Q: What surface of the target, a cytotoxin from Mycoplasmatota, does this nanobody cover?
Target sequence: MRYEILFSSRFKKSFTKLQDAEKKIFYEKLSLFIENHKHPSLRSKKIKGSKILFESSINMSIRIIWTYHDENLIIKLDIGHHDILKRL
Starting nanobody: QVQLQESGGGLVQTGGSLRLSCKASGRTSSIKSMAWSRQAPGKQREFVASIVPGISFTYYSGSVKGRFTVSRDNAKETVYLQMNDLKPEDSAVYYCAADTEDRVFVGGGKYKYWGRGTQVTVSS

A model of the two together, with the target as the first chain:
Amino acid sequence: MRYEILFSSRFKKSFTKLQDAEKKIFYEKLSLFIENHKHPSLRSKKIKGSKILFESSINMSIRIIWTYHDENLIIKLDIGHHDILKRL
Amino acid sequence: QVQLQESGGGLVQTGGSLRLSCKASGRTSSIKSMAWSRQAPGKQREFVASIVPGISFTYYSGSVKGRFTVSRDNAKETVYLQMNDLKPEDSAVYYCAADTEDRVFVGGGKYKYWGRGTQVTVSS
């Protein structure tokens, strides 16, 4: 099932801090996420202790925080190095 | 309000190229994402390409990836669709769409603003 994707203001702000190589990997993984957000290479999982938040990986260190908003809408909430999980 | 006007359609031979333009007017500062869709006779409208300038992201349907390129000229508030290596199955009315959020709609139907479309016909 494909979802529409909305990027939050926080996501966009954090995204500007990524290096160009990290942004390139993100674009590839985002295209994959759009095709299948449950694809194994994304390593998507529910964040421990949260009812609604999920994380996906684009490489060893960079994580995307996201949530289902509606039946067909996913919101990308934040992106960054692994320690962004501490700011939740 | 935002108005969208497509141009650049026409008749082209298989293997040829066309460049479509979509010019936005009105309250264009509210636009955060834009897309192209197309509809052939007797078929449902389908997603072609999208651009989200706020994260420099473009996305293409599988049928056009590698042949089409979407781009934006902020100074002219215009989005383009460069269509190369055209095939008869690319023949359709092409619609420009825009939204006030940084969104990608792969299902195609929920953009806030739509143009009237421009016809592309690819001859065998």

A: It covers a strand around target residues E4 to F7 and neighbouring helices bearing F15, F26, Y27 and I34. The binder's CDR3 runs along the strand, while CDR2 faces the helices. Numbering is sequential along each chain, without an antibody scheme. All structures and outcomes here come from computed predictions, and no affinity is measured.

Q: Each round makes replacements in the parent, the best binder so far. What do K32D, I55R and Y59N do?

A: Predicted affinity falls sharply, and no reliable pose emerges. In the parent, binder I55 nestles against target F7, F15 and F26, an oily pocket that probably suits arginine poorly. Binder Y59 also hydrogen-bonds to target E35. Any relief from removing K32's positive charge near target K12 cannot be separated out.

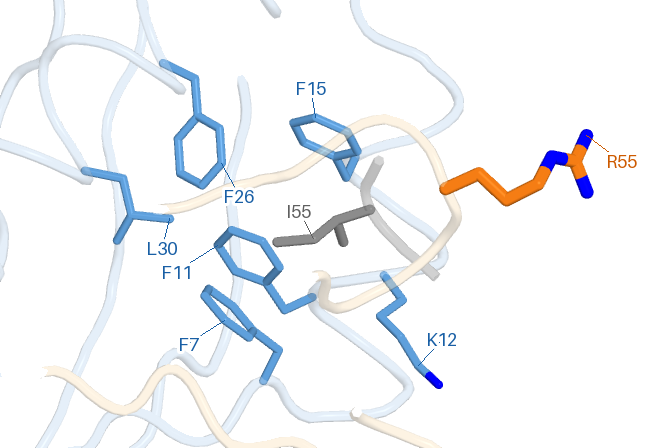
I55R laid onto the parent's pose near target F7, F15 and F26, with the old side chain gray, the new one orange and target residues blue. Throughout, dashed lines are the polar contacts of just the one model drawn; the discussion ignores those that don't recur across predictions.

Q: What about G54L with I55Y?

A: The pair is predicted to bind much worse. Binder L54 gains contact with target K12, but Y55 trades target F26 for F11, and the backbone hydrogen bond from binder D102 to target F7 disappears. The added bulk may unseat the loops.

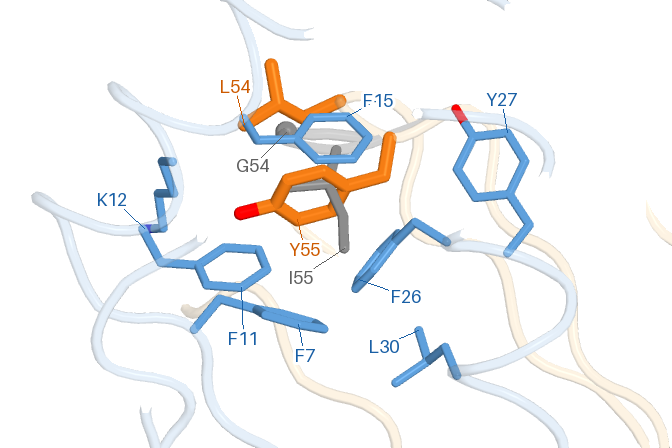
I55Y and G54L beside target F7, F11, K12 and F15.

Q: And F57L, R103M and V106I?

A: They come out far behind in the prediction. Binder L57 keeps target Y27 and L30 and reaches F7 and F26, but loses I34. Methionine at 103 gives up arginine's salt bridge to target E4, while I106 keeps valine's contacts. Either loss could matter.

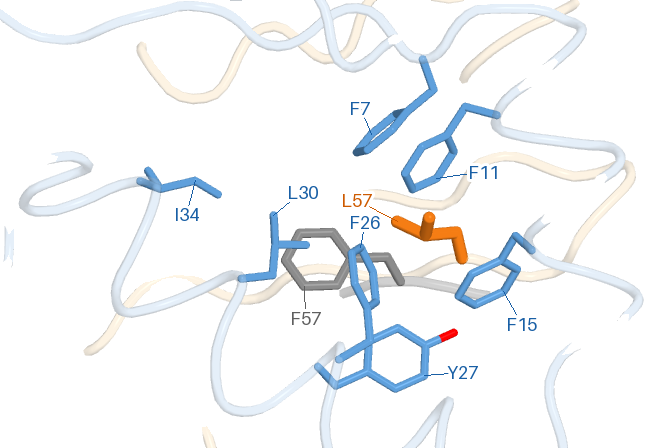
F57L among target F26, Y27, L30 and I34.

Q: How do F57S, R103T and V104I fare?

A: They are far inferior by the score, with no dependable placement. Serine removes the binder ring that lies on target Y27, L30 and I34, and threonine cannot reproduce the salt bridge to E4. V104I, in the strand-pairing segment, cannot be judged separately.

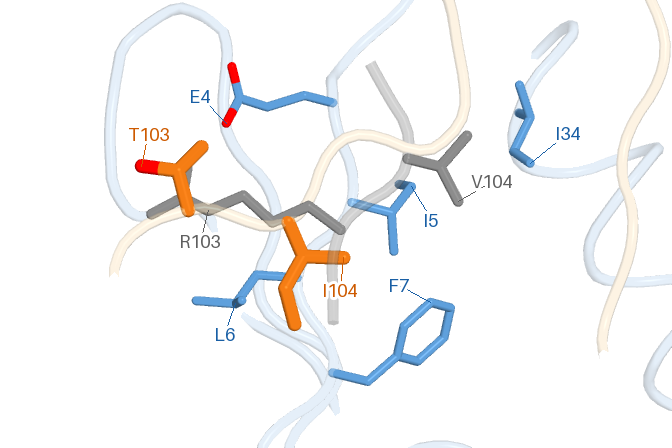
V104I and R103T laid onto the parent's pose, along target E4 to F7.

Q: What happens with P53F and G107N?

A: Predicted affinity rises, and this becomes the parent. Binder N107 hydrogen-bonds to the backbone of target R2, where glycine made no steady contact, and V104 now packs against target I5 and F7. Position 53 has no lasting contact before or after, so any contribution is probably indirect.

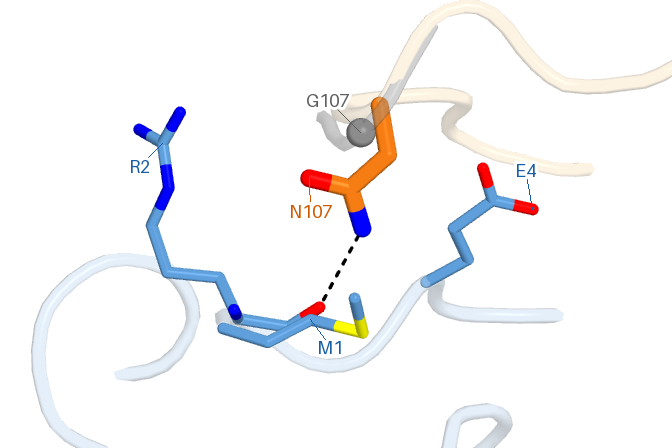
G107N near target M1, R2 and E4.

Q: What of G54A, S56G and F105S?

A: This set comes out ahead in the prediction and is carried forward. Binder A54 rests on target K12, which glycine only grazed. S105 adds a hydrogen bond to target E4, plausibly suiting that acid better than a phenyl ring does, and binder K110 now meets E4 too. Position 56 still just brushes target Y27.

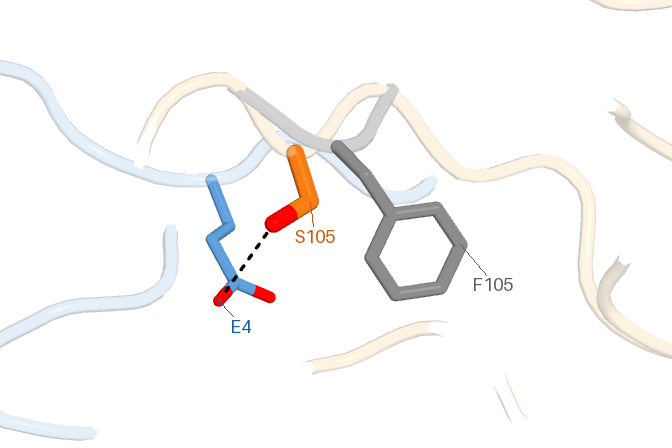
F105S beside target E4.

Q: How about F57G, V104F and K110H?

A: The variant is predicted to bind far worse. Binder F104 keeps its backbone bond to target I5 and adds packing on I5, F7, L30 and I34, while H110 stays against E4. But G57 hardly reaches target Y27 or L30, suggesting that the new ring does not make up for the old one.

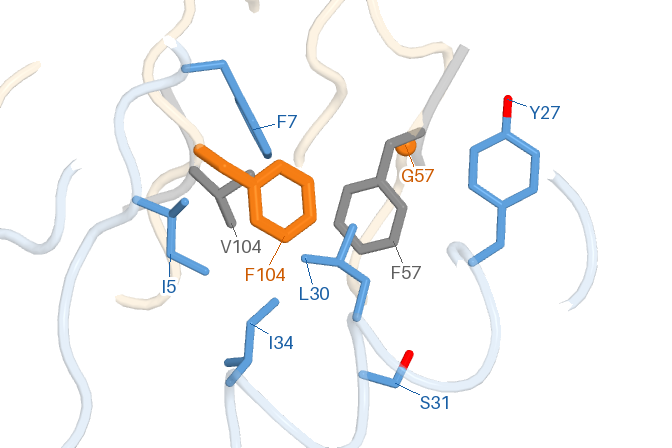
V104F and F57G around target I5, Y27, L30 and I34.

Q: And I55L, G56S and N107S?

A: Predicted affinity is essentially unchanged, so the parent stays. Binder L55 keeps target F7, F15 and the backbone bond to Y27, exchanging F26 for F11, and S56 remains peripheral. S107 loses the bond to target R2, so that bond may matter little unless another replacement compensates.

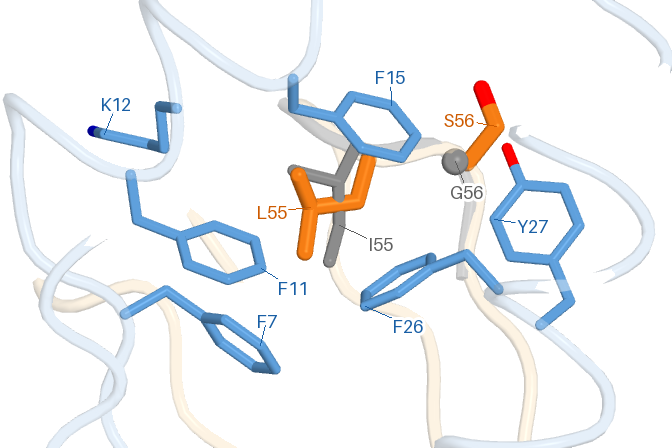
I55L and G56S near target F7, F11, F15 and Y27.

Q: What do A54N, V104I and S105D give?

A: The result is inferior by the score. Binder D105 puts a negative charge beside target E4 in place of a hydrogen bond, a likely repulsion, and N54 largely loses target K12. I104 adds packing on target F7 and I34, apparently too little to compensate.

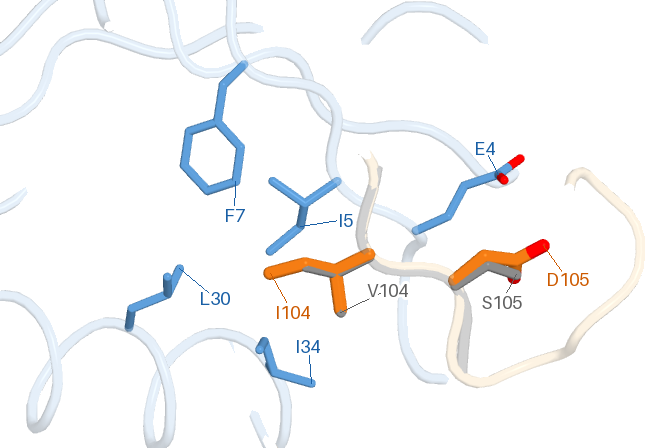
V104I and S105D beside target E4, F7 and I34.

Q: What follows from D102T, V106E and G108A?

A: This variant is predicted to bind better and becomes the parent. Binder T102 keeps the backbone bond to target F7 and replaces the salt bridge to K12 with a hydrogen bond. E106 leaves target R2 and I34 to bond with M1's backbone, while A108 makes no steady contact. Binder I55 adds target F11 and K12, and Y59 shifts from S31 and E35 toward M1. No single replacement can take the credit.

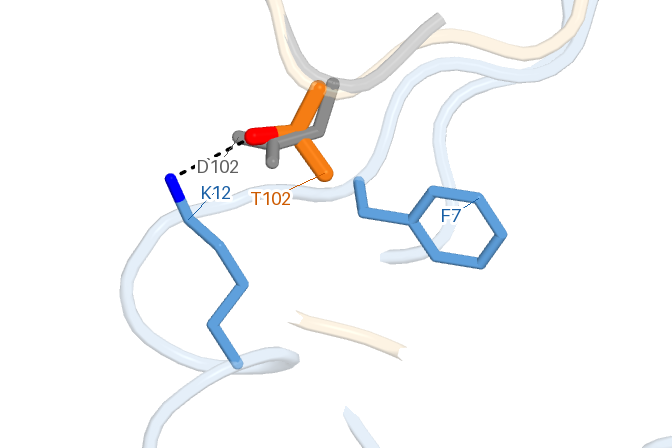
D102T against target F7 and K12.

Q: What about Y59S with T102H?

A: Predicted affinity falls steeply. Binder S59 loses tyrosine's packing on target M1 and I34. H102 keeps the backbone bond to target F7 but loses K12, as does binder I55. A new salt bridge from binder R103 to target E4 does not rescue the prediction.

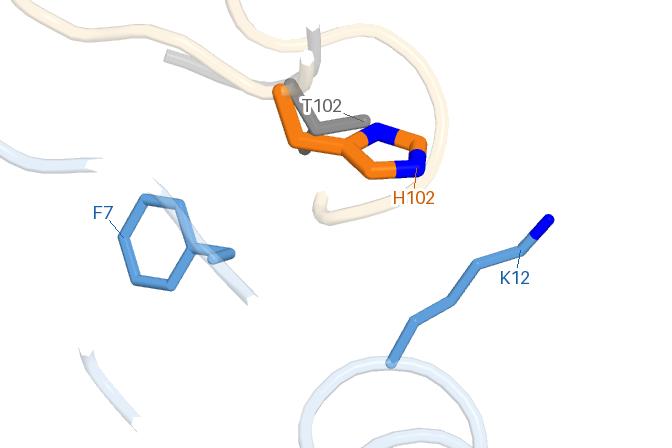
T102H near target F7 and K12.

Q: And I55L, R103P and S105I?

A: These land far behind in the prediction, without a trustworthy pose. L55 appeared earlier in a neutral round, so suspicion falls on the others. Proline constrains the binder backbone between the residues pairing with target F7 and I5, and isoleucine lacks serine's hydroxyl for E4.

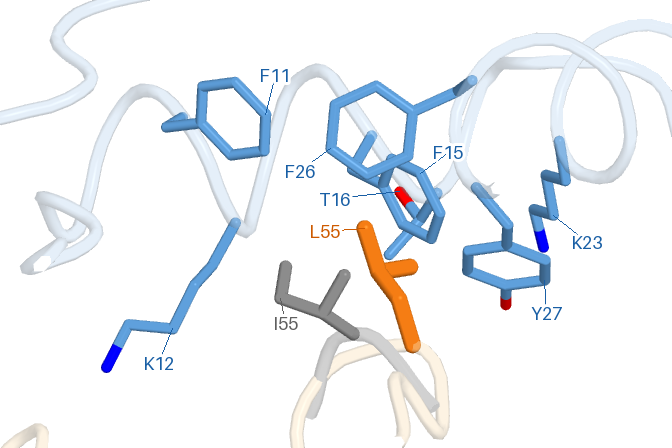
I55L laid onto the parent's pose, near target F11, F15 and F26.

Q: How do I55V, Y59D and E101T do?

A: By the score, they are much inferior. The shorter binder V55 loses target K12 and F26, D59 swaps packing on M1 and I34 for a salt bridge to R2, and T101 scarcely touches L6. Binder T102 also loses its backbone-to-backbone bond with target F7, suggesting looser strand pairing.

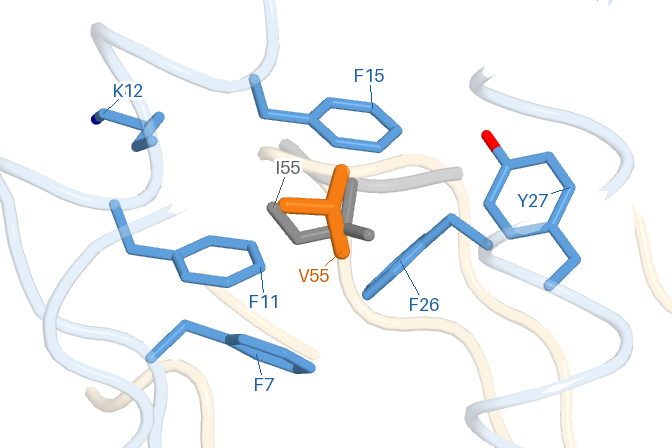
I55V among target F7, F11, F15 and F26.

Q: What comes of I55K, G56L and Y59F?

A: Predicted affinity falls heavily, and the pose is uncertain. Binder K55 would bring a positive charge into the aromatic pocket, close to target K12. L56 adds bulk near target Y27 and F59 drops a hydroxyl, but their effects cannot be separated.

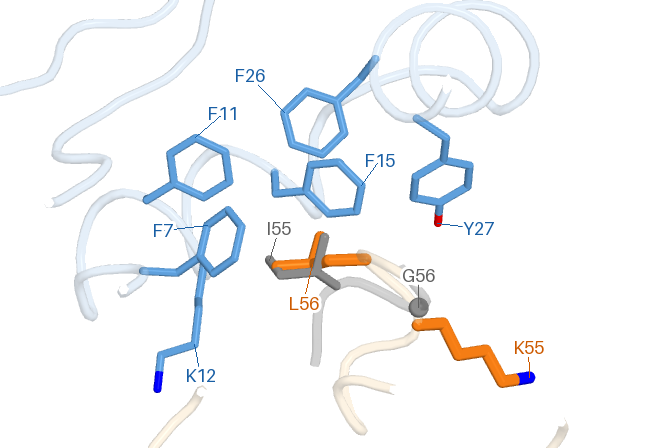
I55K and G56L laid onto the parent's pose, near target F7, K12, F15 and Y27.

Q: And I55D, N107S and K110R?

A: The design is predicted to bind much worse, with no credible pose. Burying aspartate among the target's phenylalanines is the likeliest cost. Binder N107 only skims target E4 in this parent, and arginine retains the charge that K110 uses for its salt bridge to E4.

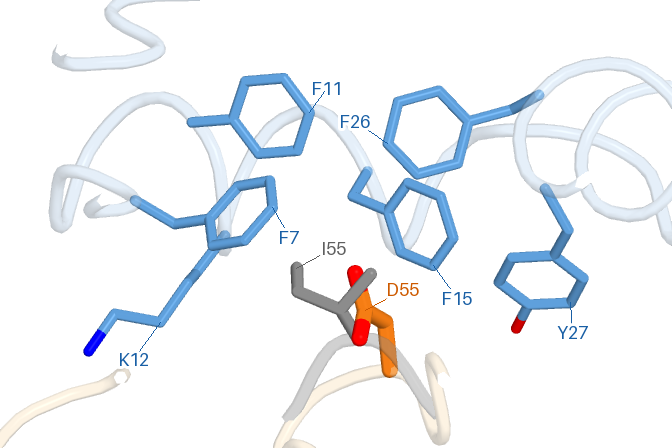
I55D laid onto the parent's pose, among target F7, F11, F15 and F26.

Q: What do I55S and S105T bring?

A: They come out a long way behind in the prediction, again without a reliable pose. Serine at binder position 55 would leave the target's oily pocket underfilled. Threonine at 105 keeps a hydroxyl for target E4 and seems the milder change, though it is not isolated.

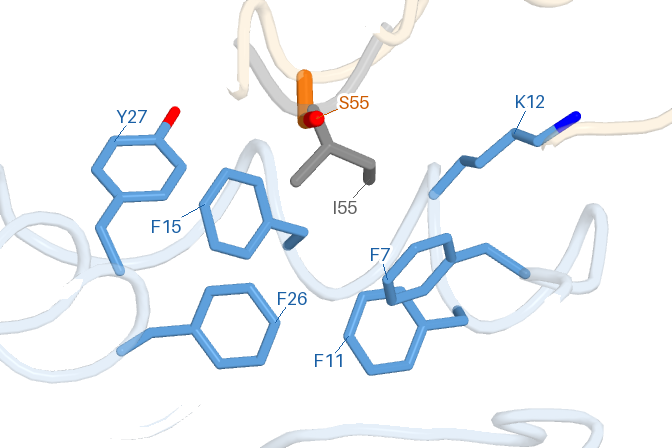
I55S with target F7, F11, F15 and F26.

Q: How about A54L, T102Q and V104W?

A: Predicted affinity falls a great deal. Binder L54 still touches target K12, but Q102 loses the hydrogen bond to it. W104 keeps target I5 and adds I34, while binder S105 loses its bond to E4. The larger side chains may displace these polar contacts.

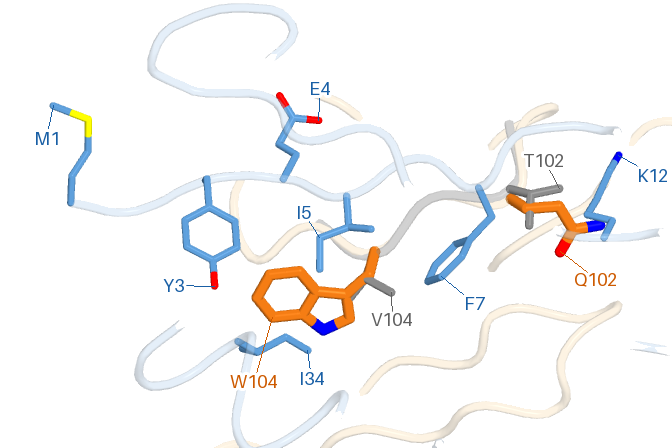
T102Q and V104W near target I5, F7, K12 and I34.

Q: And I55L, T102D and S105L?

A: The combination is far inferior by the score. Binder L55 keeps the aromatic contacts but loses target K12, and D102 restores the salt bridge to K12. L105 gives up the hydrogen bond to target E4, and binder Y59 and E106 both lose M1. Since L55 and D102 were tolerated earlier, L105 is the main suspect.

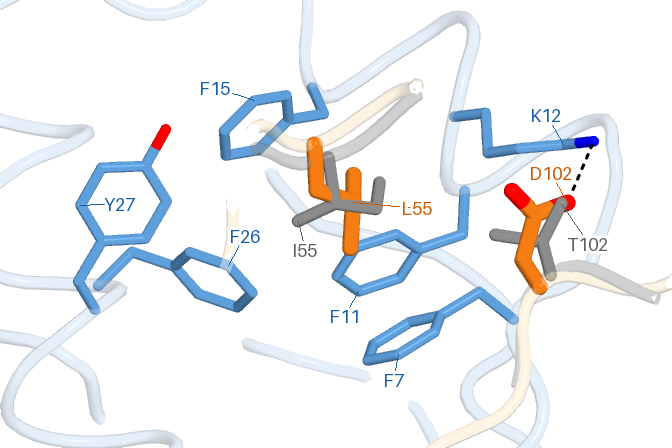
I55L and T102D beside target F7, K12, F15 and F26.

Q: What about F57G, Y59F and N107P?

A: They are predicted to bind far worse, and no convincing pose results. Glycine strips away the binder ring covering target Y27, L30 and I34, a plausible cause, though proline may also distort CDR3. F59 keeps an aromatic ring, and its own effect is unknown.

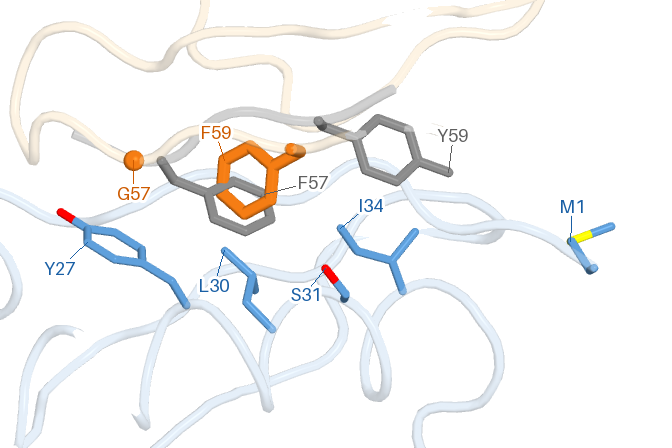
Y59F and F57G near target M1, Y27, L30 and I34.

Q: Which design is best overall?

A: The parent formed by D102T, V106E and G108A, which also carries P53F, G54A, S56G, F105S and G107N. It comes out far ahead of the start in the prediction, with a confidently modelled interface that includes a salt bridge from binder framework residue K65 to target E35.
Final nanobody: QVQLQESGGGLVQTGGSLRLSCKASGRTSSIKSMAWSRQAPGKQREFVASIVFAIGFTYYSGSVKGRFTVSRDNAKETVYLQMNDLKPEDSAVYYCAADTETRVSENAGKYKYWGRGTQVTVSS

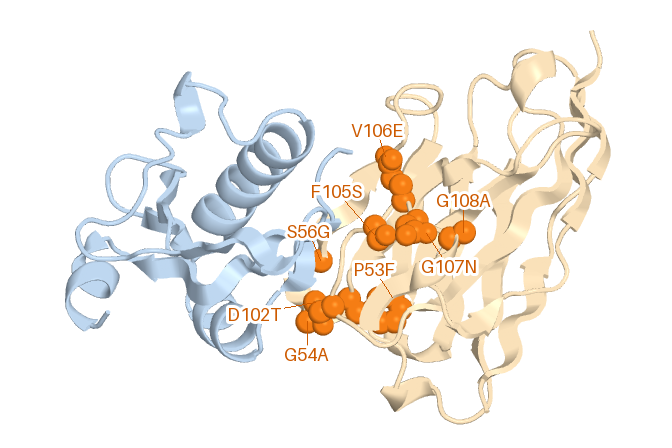
The final complex, with the target pale blue, the binder pale orange and side chains that differ from the start as orange spheres.

Q: What does this target want from a binder?

A: In CDR2, the predictions favor isoleucine at binder position 55, or perhaps leucine, filling the pocket of target F7, F11, F15 and F26. They favor phenylalanine at 57 over target Y27, L30 and I34, tyrosine at 59 against M1 and I34, and a small alanine at 54 beside K12.

In CDR3, they favor backbone pairing of binder positions 102 and 104 with target F7 and I5, with valine at 104 and a short polar side chain at 102 reaching K12. Serine at 105 and lysine at 110 suit target E4, and glutamate at 106 engages M1's backbone.

Since replacements always come in groups, individual preferences are inferences. The predictions point away from charged, polar or much larger residues at 55, shrinking 57 or 59, bulky residues at 102 and 104, proline in the pairing segment, and acidic or greasy side chains at 105.